The target is the bacterial large ribosomal subunit protein uL22.

Target sequence: MAEFKAHKHSVRMSPRKGRLVADLIRGKKVGEAVAILKNLETTCAEPILKTLNSAVANAHYQNEQNSELNVNLDALFVKSILIDGGTILKRMTPRAKGSGYKILKRTSHITIVVADCK

Starting nanobody sequence: QVKLQESGGGLVQPGESLTLSCAVSVRDFSSYELGWYRQAPGKQREMVASIILGYLEFYLDSVKGRFTVSRDNTKNTVKLQMNSLKPEDTAIYYCNAKRNRDGRRYDYWGQGTQVTVSS

In silico complex, binder last:
Amino acid sequence: MAEFKAHKHSVRMSPRKGRLVADLIRGKKVGEAVAILKNLETTCAEPILKTLNSAVANAHYQNEQNSELNVNLDALFVKSILIDGGTILKRMTPRAKGSGYKILKRTSHITIVVADCK
Amino acid sequence: QVKLQESGGGLVQPGESLTLSCAVSVRDFSSYELGWYRQAPGKQREMVASIILGYLEFYLDSVKGRFTVSRDNTKNTVKLQMNSLKPEDTAIYYCNAKRNRDGRRYDYWGQGTQVTVSS
Repeated sequence: MAEFKAHKHSVRMSPRKGRLVADLIRGKKVGEAVAILKNLETTCAEPILKTLNSAVANAHYQNEQNSELNVNLDALFVKSILIDGGTILKRMTPRAKGSGYKILKRTSHITIVVADCK
Repeated sequence: QVKLQESGGGLVQPGESLTLSCAVSVRDFSSYELGWYRQAPGKQREMVASIILGYLEFYLDSVKGRFTVSRDNTKNTVKLQMNSLKPEDTAIYYCNAKRNRDGRRYDYWGQGTQVTVSS
């Protein structure tokens, strides 16, 4: 069984919302996962889709470099997807007379592993 | 019987555009990974562009941004739009179709079409 990995770090994405999307595609064939991601209305879908495409591109690249590898791209499935919390950007905005408030900008790290035949 | 027929090659000036087309004679066109390869005199054949899983496009770095691969499932054709052509793009261009089925990889090639970019 061949595995191919991709990472995307410091993505402006809520880890909580990202994990909901991750749960929808975990274990799916890549083609099915792409269809799910393209039909979602959440902003979390795009960075996850880009990371998935990178993992598939790594599989394709290795097929082109090594004719003996013979990875079946149609059988690739999402073996794992992990959404880790990243740096939270804290921003204080000025307010009149001695108070500010926080704006929290959450980030995530995305890791996707695709594999052939299981 | 899988048959691939390229067309659209020719002689052009630097900076001009060409569109290559490949007719793929198969029943299940959508199941094929489609691509374009090229071979210049004295060099090895190299992948120029491919479409995998029906949608994901992959390009050789030197043609990225200038070439666009596309497929038409109603006409069973794959096309390569080549813009801003350079003399180093001169080669025989081959259409390629690959199928992965039941753990086997099938690989089919066209006859090739000559593209010449004069200096």

All structures, and all verdicts on whether binding rises, falls or holds, are computed rather than measured.

## F58V

The binder's F58, in CDR2, rests against target H60. The predicted change in binding for F58V is a large increase, and this mutant becomes the parent sequence.

V58 touches target A57 instead. Binder E33 replaces S50 as the hydrogen-bond partner of target H60, and binder L53 reaches target D74. The smaller side chain may let CDR2 settle better against the target helix.

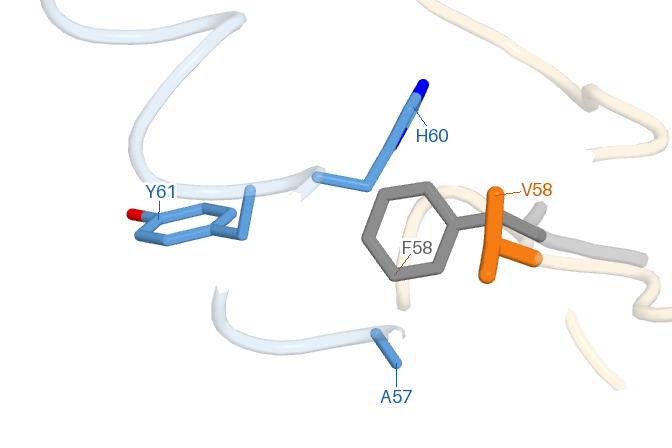
F58V, with the old side chain in gray, the new one in orange, and target A57, H60 and Y61 in blue. Only one of the repeated predictions is pictured each time, with dashes for its possible hydrogen bonds; only those that persist from model to model count as bonds in the text.

## L34M

In CDR1, binder L34 has no steady contact with the target. With L34M, the modelled interface is about as good as that of the parent sequence, which stays.

Methionine makes no lasting contact either. Neighboring E33 loses both its hydrogen bond to target H60 and its unfavorable closeness to target E64, changes that may offset each other.

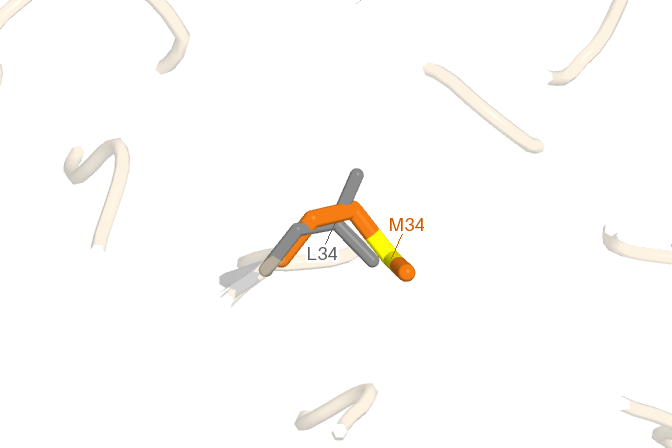
L34M, with no target residue near enough to draw.

## L53V

Binder L53, in CDR2, lies against target V30, L73 and D74. L53V is classed as roughly neutral for predicted affinity and is not kept.

Valine retains target L73 and exchanges the other two for V56, apparently an even trade.

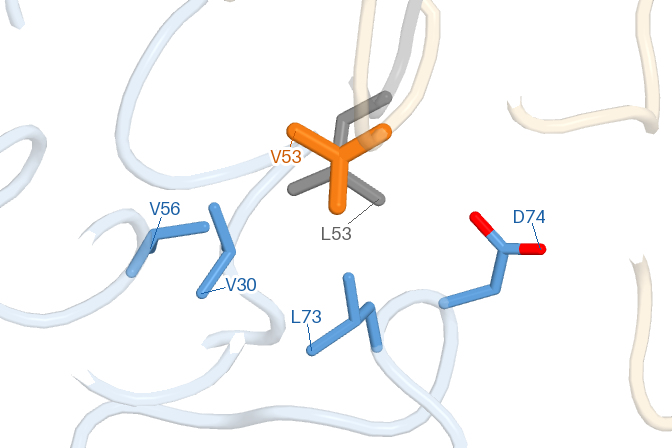
L53V among target V30, V56, L73 and D74.

## Y55I

Binder Y55, also in CDR2, touches target V34 and N53 and hydrogen-bonds to the latter. Y55I is predicted to give a far poorer binder than the parent sequence.

The complex can no longer be modelled with confidence. Isoleucine has neither tyrosine's broad ring nor its hydroxyl, so it probably cannot fill the same role.

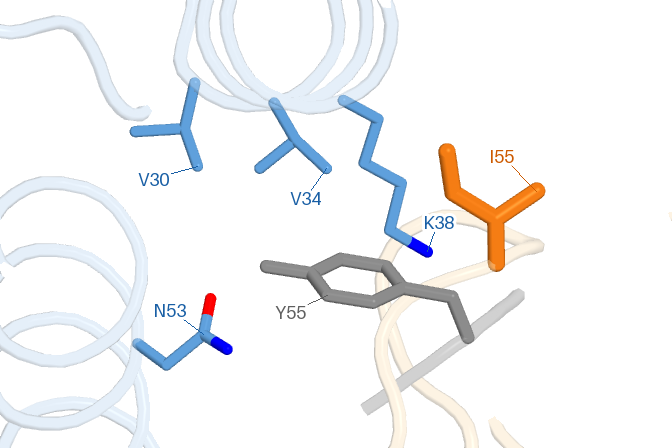
Y55I with target V30, V34, K38 and N53.

## L56F

Binder L56 sits against target N53 and V56 on a helix. For L56F, the computed effect on binding is a large decrease.

The ring keeps target N53 but shifts from V56 to A57, which binder V58 no longer touches. The extra bulk may crowd that valine out of its place.

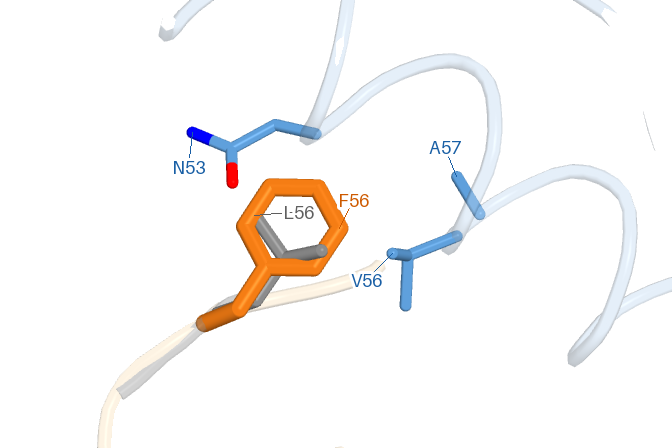
L56F beside target N53, V56 and A57.

## E33N

Binder E33, in CDR1, hydrogen-bonds to target H60 but lies near target E64, another negative charge. The modelled interface with E33N is likely better than that of the parent sequence, and the swap is carried forward.

N33 hydrogen-bonds to target D74. Binder S50 regains target H60 and binder M47 meets target E64, although binder L53 leaves target L73 and D74. Removing the repulsion while keeping a medium-sized polar side chain plausibly accounts for the gain.

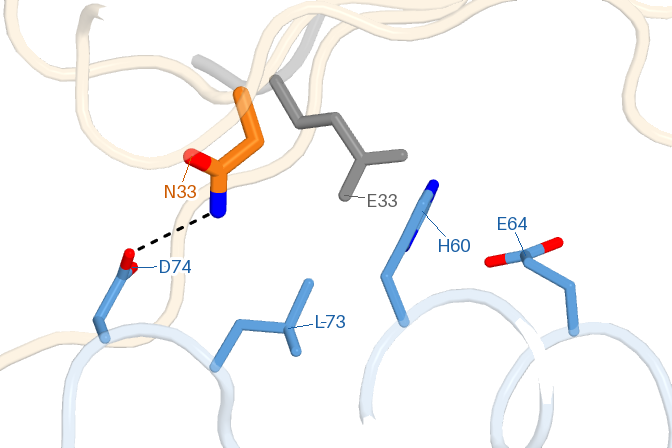
E33N with target H60, E64, L73 and D74.

## Y55V

In the new parent sequence, binder Y55 still spans target V34 and N53, with its hydrogen bond intact. The prediction classes Y55V as strongly affinity-reducing.

Valine only grazes target V34 and K38, and binder L56 loses target A57. A new backbone hydrogen bond from binder N100 to target N72 and a salt bridge from binder R101 to target D74 do not compensate. As with isoleucine, the missing ring and hydroxyl are the likely cause.

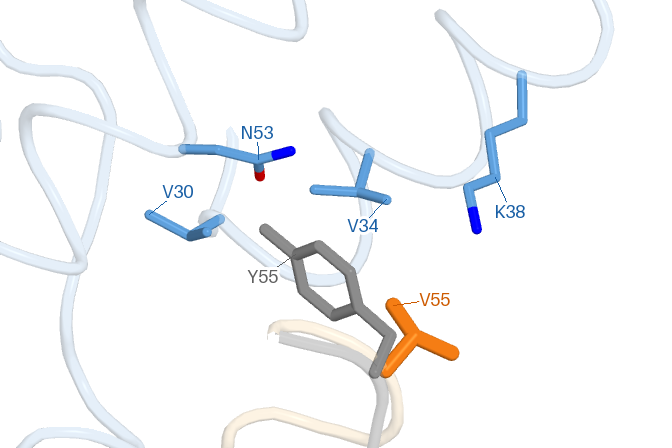
Y55V with target V30, V34, K38 and N53.

## S31L

Binder S31, in CDR1, makes no consistent contact with the target. S31L is expected to leave binding essentially unchanged, so the parent sequence stands.

Leucine finds no partner either. Added hydrophobic surface presumably offers little when it has nothing to cover.

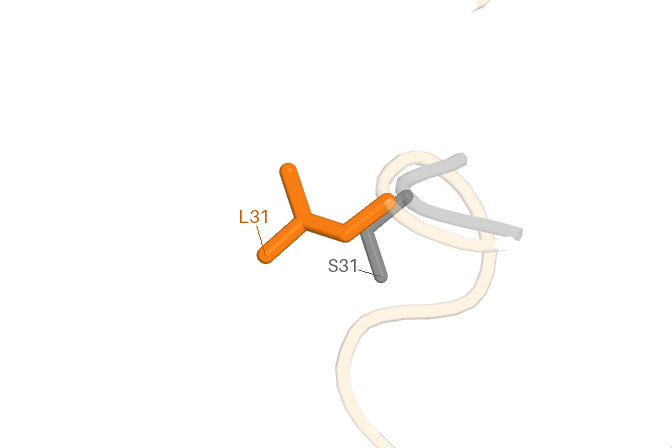
S31L, with no target residue close enough to show.

## I52F

Binder I52, in CDR2, nestles against target H60 and L73. The predicted change in binding for I52F is a steep decrease.

No reliable bound arrangement emerges, so new contacts cannot be read. A rigid aromatic ring may simply be too large for the space.

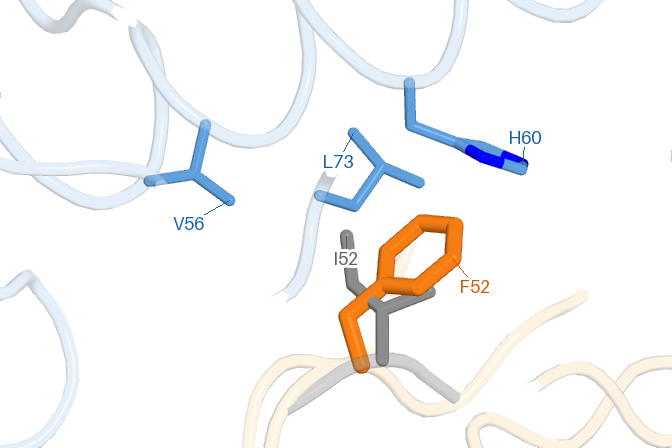
I52F with target V56, H60 and L73.

## K98Y

Binder K98, in CDR3, only brushes target E64 in the parent sequence. The computed interface with K98Y is likely no better or worse, and the swap is set aside.

Tyrosine lightly touches target H60, E64 and L73. Binder R105 gains a salt bridge to target E64, while binder N33 and N100 lose their hydrogen bonds to target D74. These gains and losses may cancel.

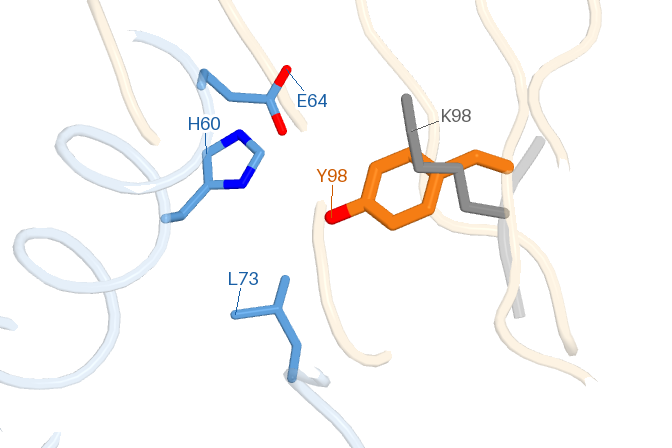
K98Y near target H60, E64 and L73.

## S50Y

Binder S50, in CDR2, both touches and hydrogen-bonds to target H60. S50Y falls in the class predicted to reduce affinity.

Tyrosine still contacts H60, but without the hydrogen bond. Despite some gains elsewhere, binder I52 loses target L73, M47 loses target E64, and N33 loses target D74. A large residue here seems to disturb its neighbors.

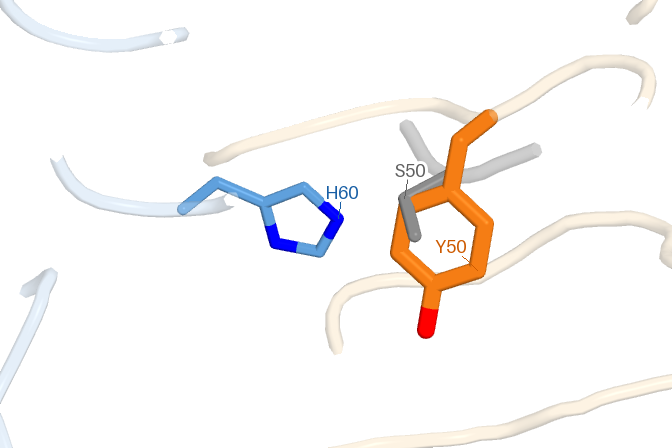
S50Y beside target H60.

## N33Y

Binder N33 hydrogen-bonds to target D74. Against the parent sequence, N33Y is predicted to make a much weaker binder.

Tyrosine lies against target L73 and D74 and hydrogen-bonds to both the side chain and backbone of D74. Meanwhile, binder L53 loses target V30 and binder N100 loses its backbone bond to target D74. These contacts do not readily explain so large a drop.

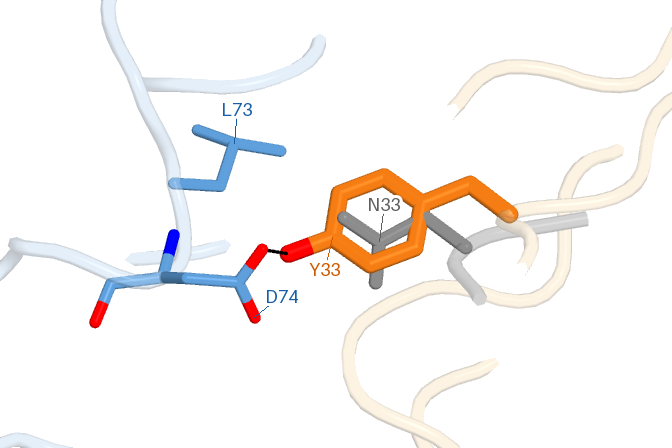
N33Y with target L73 and D74.

## I52R

Binder I52 offers a nonpolar surface to target H60 and L73. For I52R, computed binding decreases sharply.

As with phenylalanine, the nanobody cannot be confidently placed. Both replacements are larger than isoleucine, which suggests a tight site, and arginine adds a charge that would be costly to bury.

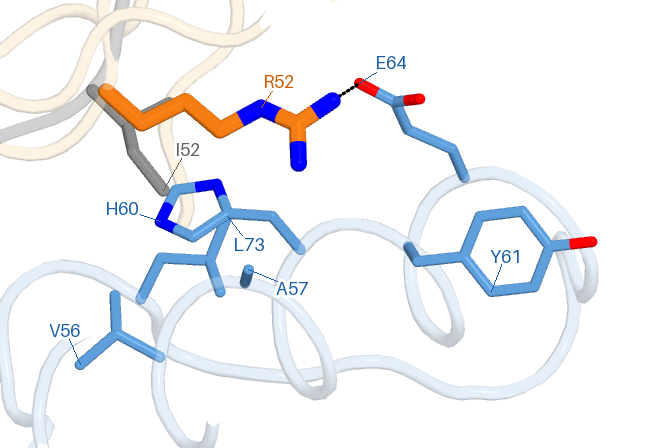
I52R with target V56, A57, H60, Y61, E64 and L73.

## N33S

The amide of binder N33 reaches target D74 in the parent sequence. With N33S, the modelled interface is likely far worse.

Serine scarcely reaches target H60 and L73, and the nanobody shifts. Binder S50 loses target H60, and binder K98 takes over from M47 at target E64. Serine and tyrosine are both uncharged, so removing the original charge is evidently not enough, and size probably matters too.

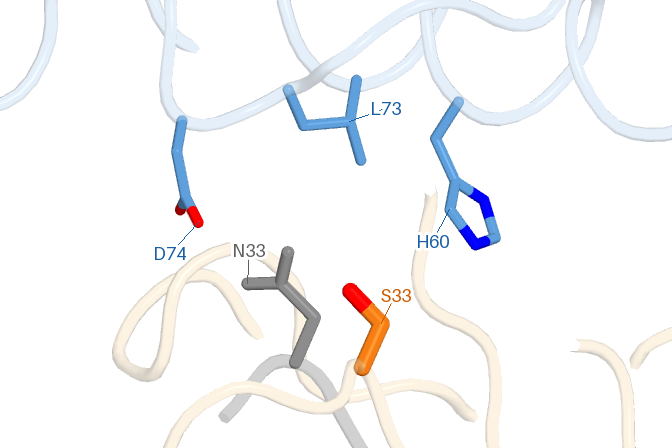
N33S with target H60, L73 and D74.

## S50G+L53F+N100R

Binder S50 hydrogen-bonds to target H60, and binder L53 touches target V30. In CDR3, N100 lies against target N72 and bonds through its backbone to target D74. S50G+L53F+N100R is classed as greatly reducing predicted affinity.

The mutant yields no trustworthy model of the complex. Loss of the serine hydroxyl or added bulk at the other two positions could be responsible, but no single swap can be blamed.

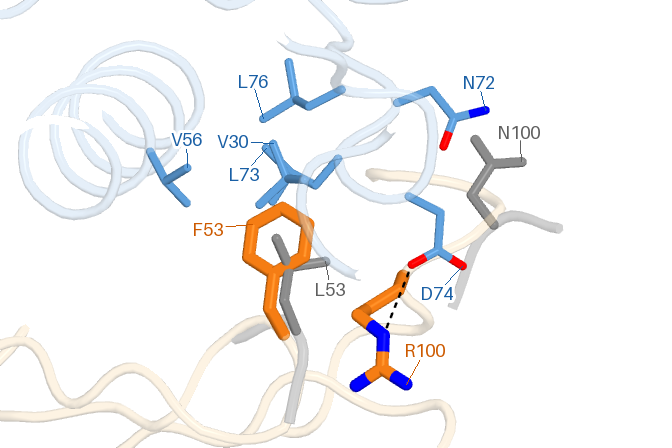
L53F and N100R with target V30, V56, N72, L73, D74 and L76.

## K98S+N100F+Y106R

In the binder's CDR3, K98 skims target E64, N100 contacts target N72 and D74, and Y106 has no steady target partner. K98S+N100F+Y106R is predicted to give a better binder than the parent sequence, and all three swaps are kept.

F100 lies along the target loop at N70, V71 and N72, while S98 and R106 make no lasting contact. Binder L53 regains target L73 and D74, binder V58 adds target Y61, and binder N33 loses its bond to target D74. The ring's coverage of the loop may contribute, but none of the swaps is tested alone.

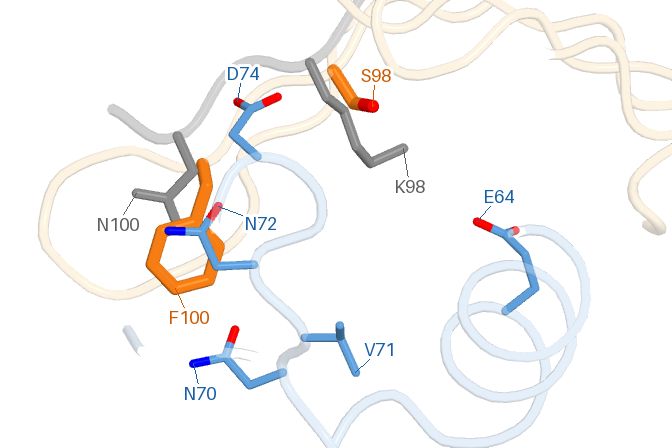
N100F and K98S with target E64, N70, V71, N72 and D74.

## What the predictions favor

The best design overall carries E33N+F58V+K98S+N100F+Y106R. It is predicted to bind far better than the starting nanobody, with a confidently modelled interface.

Final sequence: QVKLQESGGGLVQPGESLTLSCAVSVRDFSSYNLGWYRQAPGKQREMVASIILGYLEVYLDSVKGRFTVSRDNTKNTVKLQMNSLKPEDTAIYYCNASRFRDGRRRDYWGQGTQVTVSS

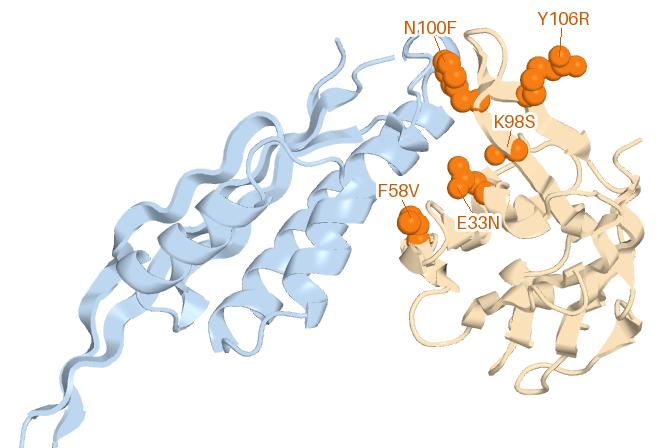
The final complex, with the target in pale blue, the binder in pale orange, and side chains that differ from the start as orange spheres.

The predictions favor a closely fitted CDR2 against the target's helices. Binder S50 supplies a small hydrogen-bonding group for target H60, and binder Y55 supplies a ring and hydroxyl for target V34 and N53. Aliphatic side chains suit binder positions 52, 53, 56 and 58, which together cover target V30, N53, V56, A57, H60, Y61, L73 and D74. Position 53 accepts leucine or valine, while 58 strongly prefers valine to phenylalanine.

Around this core, binder position 33 favors asparagine over glutamate, serine or tyrosine, even though its hydrogen bond does not persist. Target E64 is met by a hydrogen bond from framework Y37 and a salt bridge from binder R105, and target Y61 by binder M47 and the backbone of Y59. The target's N70 to N72 loop accommodates binder F100, in company with S98 and R106, and takes backbone hydrogen bonds from binder G103 and R105.

The models argue against larger side chains at binder positions 50, 52 and 56, and against replacing Y55 with a branched aliphatic residue. The single swaps tried at the non-contacting positions 31 and 34 bring no predicted gain.